# Nanobody changes against a DUF3847 domain-containing protein

Target, a DUF3847 domain-containing protein from Bacillota (possibly one domain of it): MDKRQELLEKLDILVQEIEKAKKIVDDEKKQYLNNYENRIEVIIKKLREGTLPTFKGGLIGTMRGISEYDTLASIKELYDAASDVDLFYIKECQKW

Starting nanobody binder, numbered sequentially along its chain: EVQLVESGGGLVQAGGSLRLSCVASGITLSGSMLAWYRQPPGNERDWVATILGDKTVYADSVKGRFTVSRDNAKNTLYLQMNSLEPEDTATYYCWDADDNIWGQGTLVTVSS

In silico complex, binder last:
């Protein structure tokens, strides 16, 4: 129960960092981040509803999602927010 | 072809140490979310540790005893296991979470 709320809080921070990143990147990367944010919002909705399936690995695929563009990988707060979600998920959320 | 191959398992006395290796071919490990899992006899696979970039996390049962590291020049993931206990007996697997690729496993037996 506490773990579900903690995961939601980390996802909220990630959405905030995505919104900040969208303001400083070019249109191609902004569109990429819009799509990424949309996937995260679906995850948030399913998590609140209790319908999110259990995944064995990372929840959001930090390296594949952020490292595709060097510019995005260099935004430390965005990278940290994304990696915090996946590392927390694999450690705490695979058995809830 | 993409492969992960574990090695370094064996029989060890309680309190001993082992270092497991996972060598990758066909992919570059440096940009991946990589994990170690273990499957005790008769049980499901349990998560042990994950490395993502320079960040590491460990299951509570192994924290302080096990260390994950990566050698990018050798494209190899390591698990250093210290202060081994009989409960650590399992087949150990490396896993590339980004590509969903598992190794074949290496057996670790810890005798009392």
């Amino acid at each position: 129960m506490d773990k579900r709320q903690e995961l939601l809080e980390k996802l909220d921070i990630l959405v905030q960092e995505i919104e900040k990143a969208k303001k400083i990147v070019d249109d191609e990367k902004k569109q990429y981040l819009n799509n990424y944010e949309n996937r995260i919002e679906v995850i948030i909705k399913k998590l609140r509803e209790g319908t999110l399936p259990t995944f064995k690995g990372g929840l959001i695929g930090t390296m594949r999602g952020i490292s595709e563009y060097d510019t995005l990988a260099s935004i430390k707060e965005l990278y940290d927010a994304a990696s915090d979600v996946d590392l927390f998920y694999i450690k705490e959320c695979q058995k809830w | 072809e993409v492969q992960l191959v574990e090695s370094g398992g064996g029989l060890v006395q309680a309190g001993g140490s082992l270092r497991l290796s996972c060598v990758a071919s066909g992919i570059t490990l440096s940009g991946s979310m990589l994990a170690w899992y273990r499957q005790p006899p008769g049980n499901e696979r349990d998560w042990v540790a994950t490395i993502l970039g320079d960040k590491t996390v460990y299951a509570d049962s192994v924290k302080g005893r096990f260390t994950v590291s990566r050698d990018n020049a050798k494209n190899t993931l390591y698990l250093q296991m210290n202060s081994l206990e009989p409960e650590d007996t399992a087949t150990y697997y490396c896993w590339d979470a980004d590509d969903n690729i598992w190794g074949q496993g290496t057996l670790v037996t810890v005798s009392s």

Every binding outcome comes from scoring a predicted interface, so structures and outcomes alike are computed, not measured.

## Trial 1: T50K/Y58E

What happens when the binder's CDR2 takes on opposite charges, with lysine for Thr50 and glutamate for Tyr58?

Prediction: T50K/Y58E is computed to be unfavorable against the starting design, which remains the reference, meaning the best design so far. Neither binder can be placed reliably on the target, so contacts cannot explain the difference.

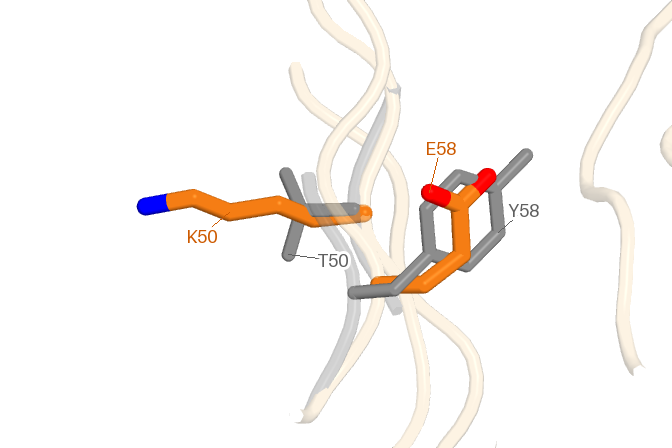
T50K/Y58E with the old binder laid onto the new pose, old side chains gray and new ones orange; target residues, blue in close-ups, are too distant to be drawn. Throughout, dashed lines are the polar contacts of just the one model drawn; some don't hold up in repeat predictions, and the text doesn't count them.

## Trial 2: L52F

How does the binder fare with an aromatic phenylalanine in place of Leu52 in CDR2?

Prediction: L52F comes out behind and is dropped. The side chain stays hydrophobic while growing larger and flatter, but with both poses uncertain, there is no telling whether shape is the problem.

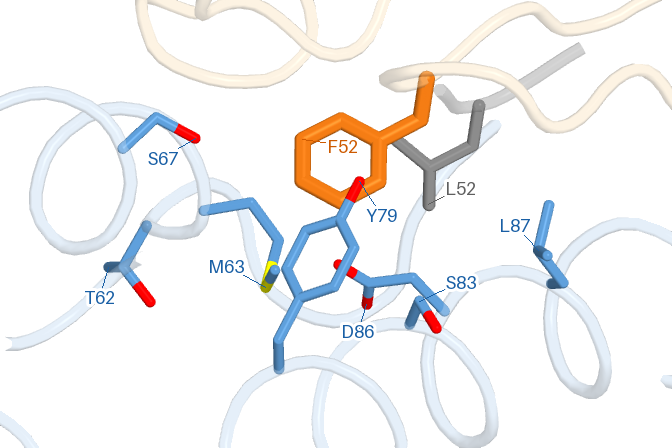
L52F with nearby target residues, including Met63, Tyr79, Ser83 and Leu87.

## Trial 3: V57Y

What follows from exchanging the binder's compact Val57, in CDR2, for tyrosine?

Prediction: The calculation disfavors V57Y, and valine stays. Tyrosine adds a ring and a hydroxyl, yet the binder still has no dependable placement from which to read their effects.

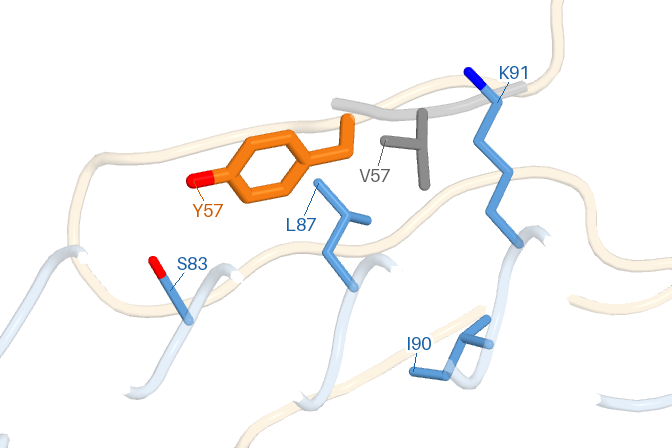
V57Y beside target Ser83, Leu87, Ile90 and Lys91.

## Trial 4: M33F

Does it matter if the flexible Met33 in the binder's CDR1 becomes a stiffer phenylalanine?

Prediction: M33F is predicted to be harmful, so the reference keeps methionine. The complex is too uncertain with either residue to suggest a structural cause.

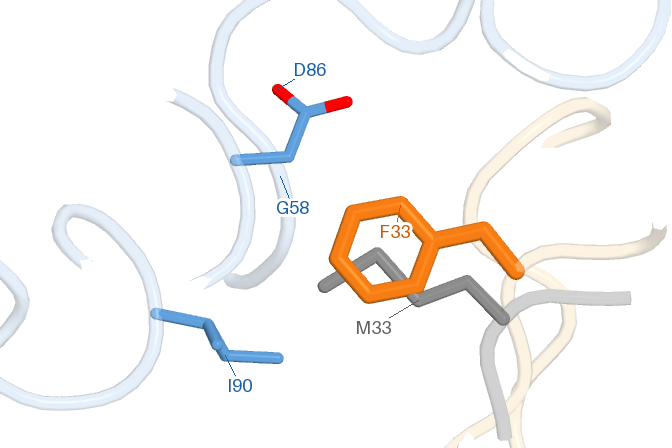
M33F with target Gly58, Asp86 and Ile90.

## Trial 5: G31D

What is the effect of replacing Gly31 in the binder's CDR1 with aspartate?

Prediction: G31D comes out about level with the reference and is not adopted. Adding a short acidic side chain leaves the binder's position on the target unresolved.

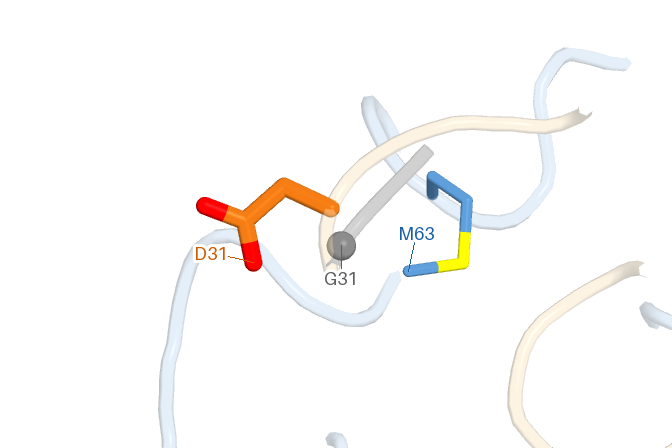
G31D near target Met63.

## Trial 6: K55N/Y58D

How does a more negative CDR2 compare, with binder Lys55 turned to asparagine and Tyr58 to aspartate?

Prediction: K55N/Y58D is disfavored by the calculation, and neither change is kept. There are no trustworthy contacts to compare, and the cost could come from either position.

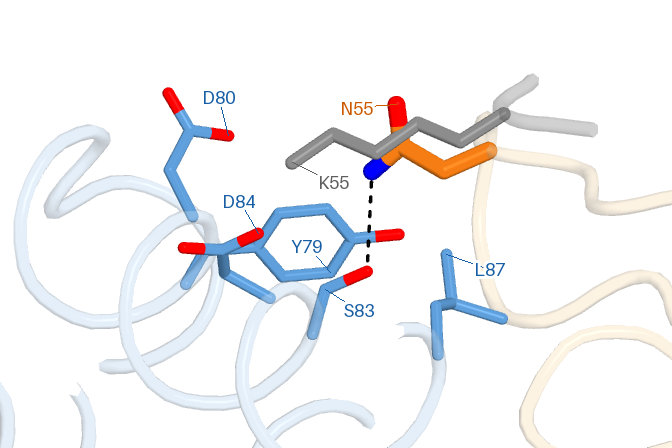
K55N among target Tyr79, Asp80, Ser83, Asp84 and Leu87.

## Trial 7: A35L/G53I/Y58E

What if the binder takes leucine for Ala35 in CDR1, along with isoleucine for Gly53 and glutamate for Tyr58 in CDR2?

Prediction: A35L/G53I/Y58E is computed to be unfavorable and is set aside, with the pose still in doubt. Every variant with an acid at binder position 58 has fallen behind, but always alongside other changes, so the acid cannot be singled out.

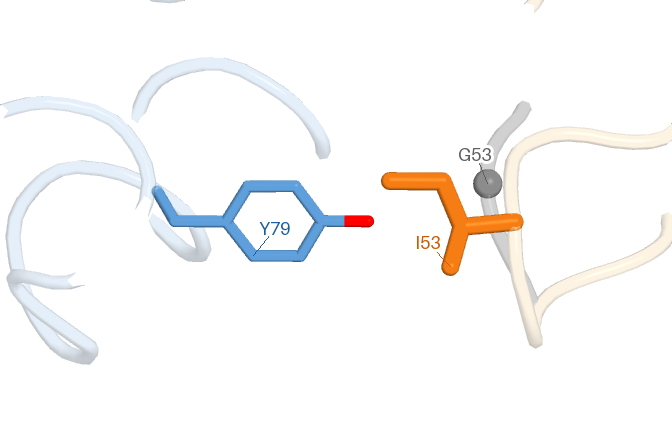
G53I next to target Tyr79.

## Trial 8: G31R/N100D

What comes of pairing arginine for Gly31 in the binder's CDR1 with aspartate for Asn100 in CDR3?

Prediction: G31R/N100D comes out ahead and becomes the reference. The model now places the binder with confidence. Binder Arg31 forms a salt bridge with target Asp70, and binder Asp100 forms another with target Lys56. Matching charges from separate loops may help orient the nanobody, though the share of each change is unknown.

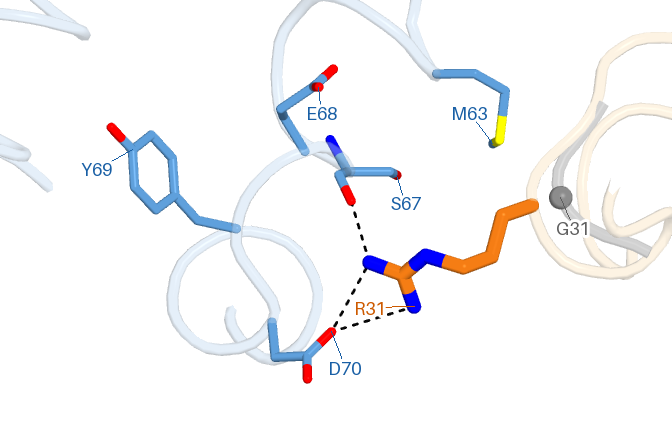
G31R with target Met63, Ser67, Glu68, Tyr69 and Asp70.

## Trial 9: D98Y

How does the design respond when Asp98 in the binder's CDR3 becomes tyrosine?

Prediction: D98Y is computed to be strongly favorable and is carried forward. The aspartate rests against target Arg64 and makes a backbone hydrogen bond to it. Tyrosine preserves these interactions, extends the packing to target Gly61 and Met63, and hydrogen-bonds to target Asp86. Its ring probably fills space that aspartate leaves open, and its hydroxyl can donate a hydrogen bond to a carboxylate, which a charged aspartate cannot.

The pose also shifts. Binder Met33, Trp47 and Trp95 now meet target Asp86, Gln94 and Phe55, respectively. Binder Leu52 gives up contact with target Thr62 and a backbone hydrogen bond to target Tyr79, while binder Lys55 stops packing against target Ser83.

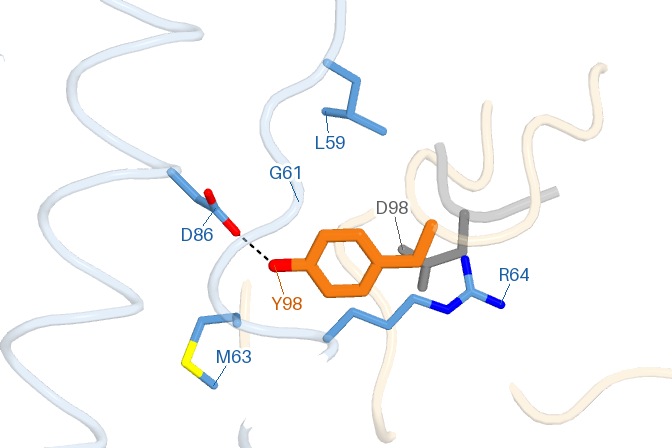
D98Y with target Leu59, Gly61, Met63, Arg64 and Asp86.

## Trial 10: L52R/Y98I

What happens with arginine for the binder's Leu52 in CDR2 and isoleucine for Tyr98 in CDR3?

Prediction: L52R/Y98I falls far behind, and the reference stands. In the reference, Leu52 nestles against target Met63, Ser83 and Leu87, while Tyr98 links target Arg64 and Asp86. The variant has no reliable pose. A charge on a largely nonpolar patch and the loss of tyrosine's ring and hydroxyl are both plausible causes, which this trial cannot separate.

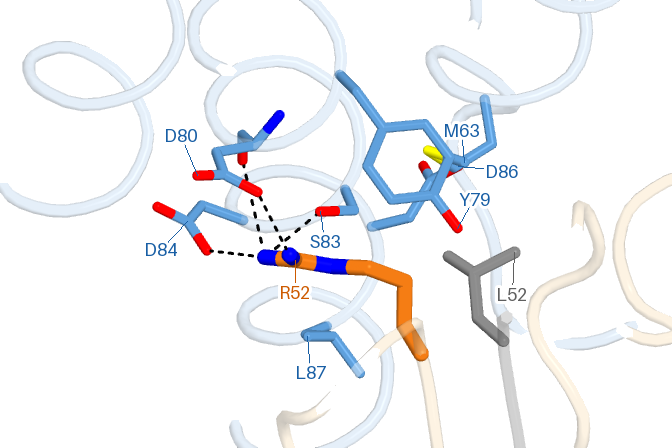
L52R with target residues including Met63, Ser83, Asp84 and Leu87.

## Trial 11: S32T

Does an extra methyl group count, when Ser32 in the binder's CDR1 becomes threonine?

Prediction: S32T is predicted to be harmless but brings no clear gain, so the reference keeps serine. Neither residue touches the target consistently, which fits the neutral result.

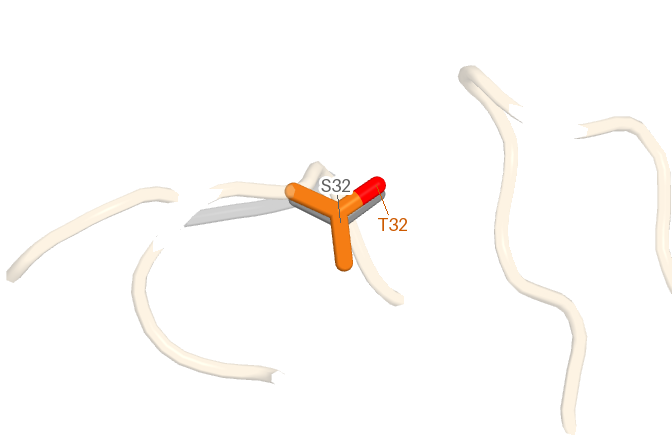
S32T, with no target residue close enough to be drawn.

## Trial 12: W95Y

How does tyrosine compare with the larger Trp95 in the binder's CDR3?

Prediction: The calculation favors W95Y, making this the new reference. Both rings lie against target Phe55, but tyrosine also hydrogen-bonds to the backbone of target Gly57. Nearby, binder Ala97 gains a backbone-to-backbone hydrogen bond with target Gly58, and binder Asp100 settles against target Gly57.

The smaller ring may let CDR3 fit more closely along this glycine-rich target loop. That apparently outweighs losing the salt bridge from binder Arg31 to target Asp70 and the contact of binder Tyr98 with target Met63.

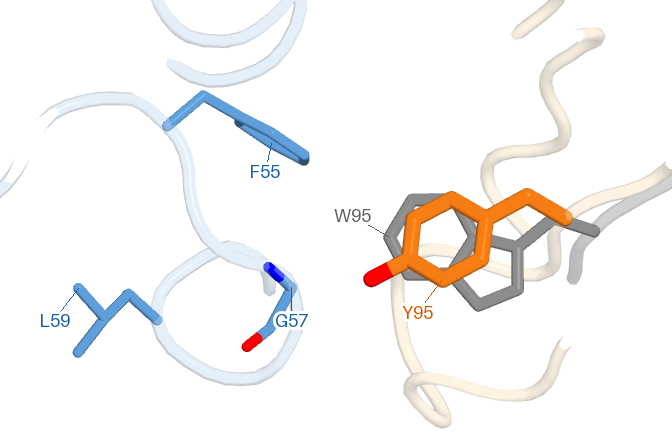
W95Y beside target Phe55, Gly57 and Leu59.

## Trial 13: Y98D

What if Tyr98 in the binder's CDR3 now returns to aspartate?

Prediction: Y98D is predicted to be harmful, and tyrosine is retained. Tyrosine lies against target Gly61, Arg64 and Asp86 and hydrogen-bonds to the last of these, whereas aspartate keeps only the Arg64 contact. Binder Trp47, Val57 and Tyr95 also lose their packing with target Gln94, Lys91 and Phe55, respectively.

Gains elsewhere, including the restored salt bridge from binder Arg31 to target Asp70, do not compensate. This suggests that Tyr98 helps seat the wider interface.

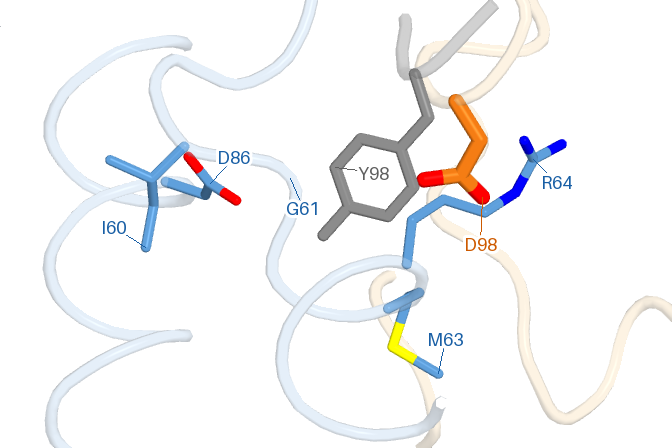
Y98D with target Ile60, Gly61, Met63, Arg64 and Asp86.

## Trial 14: K55P/Y98L

How does the binder fare with proline for Lys55 in CDR2 and leucine for Tyr98 in CDR3?

Prediction: K55P/Y98L is strongly disfavored by the calculation and is discarded. In the reference, Lys55 forms a salt bridge with target Asp80, hydrogen-bonds to target Ser83 and lies along target Leu87. Proline lacks that charge and reach, while leucine cannot reproduce the hydrogen bond from Tyr98 to target Asp86. Either loss might explain why the variant can no longer be placed with confidence.

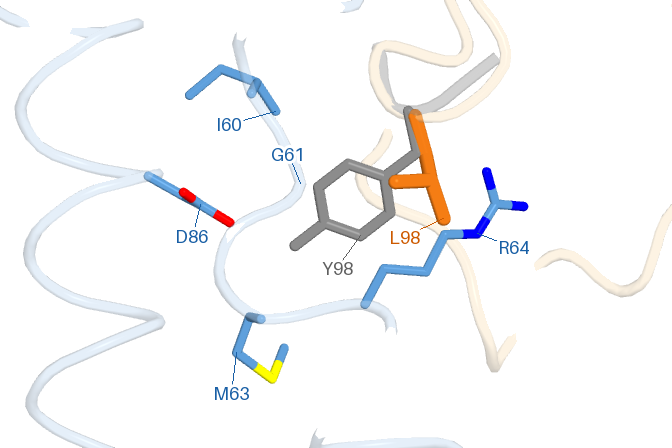
Y98L, with the variant laid onto the earlier design's pose, near target Ile60, Gly61, Met63, Arg64 and Asp86.

## Trial 15: S32T/G53Y/K55R

What results from threonine for Ser32 in the binder's CDR1, combined with tyrosine for Gly53 and arginine for Lys55 in CDR2?

Prediction: S32T/G53Y/K55R is predicted to be helpful, and all three changes enter the reference. Where binder Gly53 only grazes target Tyr79, Tyr53 lies against target Met63, Ser67 and Tyr79 and hydrogen-bonds to that serine. Binder Arg55 keeps the hydrogen bond to target Ser83 and the contact with Leu87, but pairs with target Asp84 instead of Asp80. Binder Thr32 and Asp54 gain hydrogen bonds to target Arg64 and Tyr79, respectively.

Fuller coverage of the target's helices is a likely reason, though no single change can take the credit. S32T is neutral alone in trial 11, so any contribution from it may depend on the other changes made since.

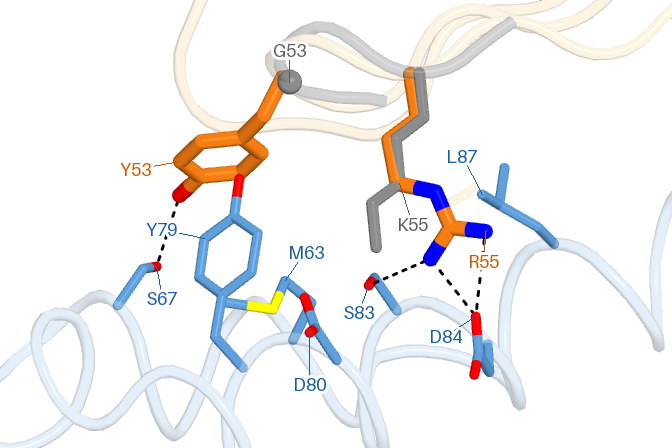
G53Y/K55R with target residues including Met63, Ser67, Tyr79, Ser83 and Asp84.

## Trial 16: L52R/R55F/Y98G

What happens when the binder's CDR2 takes arginine for Leu52 and phenylalanine for Arg55, while CDR3 takes glycine for Tyr98?

Prediction: L52R/R55F/Y98G is computed to be highly unfavorable, leaving the reference unchanged. Binder Arg52 trades leucine's contacts with target Met63 and Leu87 for packing against Tyr79, hydrogen bonds to Ser83 and the Asp80 backbone, and a salt bridge with Asp84. Binder Phe55 touches target Leu87 but lacks arginine's polar bonds, and binder Gly98 merely brushes the target.

The binder shifts, its Met33 leaving target Ile90 and its Tyr37 leaving target Gln94, although its Arg31 regains target Asp70. The new charge pairs seem unable to replace what is lost, but the blame cannot be divided among the changes.

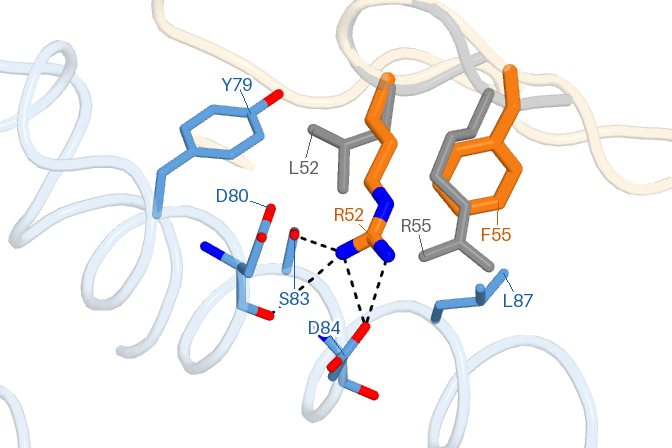
L52R/R55F, with the old binder laid onto the new pose, near target Tyr79, Asp80, Ser83, Asp84 and Leu87.

## Trial 17: Y53I

How does isoleucine compare with Tyr53 in the binder's CDR2?

Prediction: Y53I comes out far behind, so tyrosine stays. Tyr53 spans target Met63, Ser67 and Tyr79 and hydrogen-bonds to the serine, whereas with isoleucine the whole pose becomes uncertain. Hydrophobic bulk alone appears insufficient here: the site may need the flat ring, the hydroxyl or both, or the binder's loop may tolerate a branched side chain poorly.

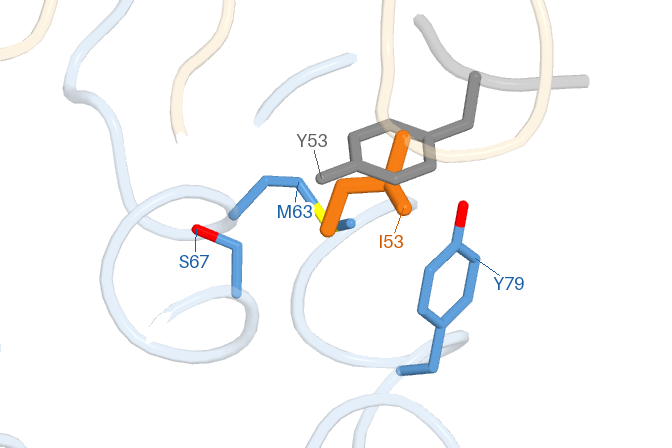
Y53I with target Met63, Ser67 and Tyr79.

## The resulting design: G31R/S32T/G53Y/K55R/W95Y/D98Y/N100D

The best design overall is the reference from trial 15. It comes out far ahead of the start in the prediction, and its interface is modelled with confidence.

Final sequence: EVQLVESGGGLVQAGGSLRLSCVASGITLSRTMLAWYRQPPGNERDWVATILYDRTVYADSVKGRFTVSRDNAKNTLYLQMNSLEPEDTATYYCYDAYDDIWGQGTLVTVSS

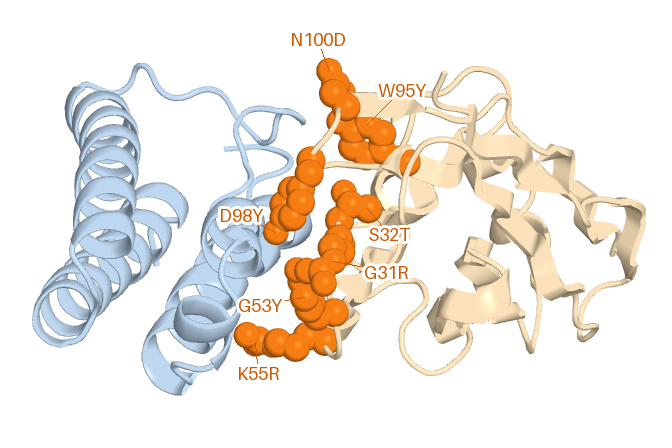
The whole final complex, with the target pale blue, the binder pale orange and side chains that differ from the start as orange spheres.

## What this target wants from a binder

The predictions favor tyrosines that combine packing with a hydrogen bond. Binder Tyr98 has the clearest support, lying against target Ile60, Gly61 and Arg64 while bonding to Asp86. Single changes also support binder Tyr53, at target Met63, Ser67 and Tyr79, and binder Tyr95, at the target's Phe55 and Gly57 loop.

Along the target's helices, the favored design sets nonpolar Leu52 against target Met63 and Leu87, Met33 against target Ile90, and Val57 against target Lys91. Its long, basic Arg55 pairs with target Asp84, and its acidic Asp99 with target Arg64. The binder's framework also takes part, with Tyr37 and Trp47 at target Gln94 and Glu44 at target Lys95, although these framework positions and Asp99 are never varied.

The predictions argue against aspartate at binder position 98, isoleucine at 53, and the combinations that remove Tyr98 while altering Leu52 or position 55. Aromatic replacements at binder positions 33, 52 and 57 are also disfavored, though tried only while the pose is uncertain. An added salt bridge is no guarantee of progress, since the one to target Asp70 disappears in a favored design and returns in disfavored ones. Overall, the calculation favors charge pairs that leave the tyrosines and the surrounding packing in place.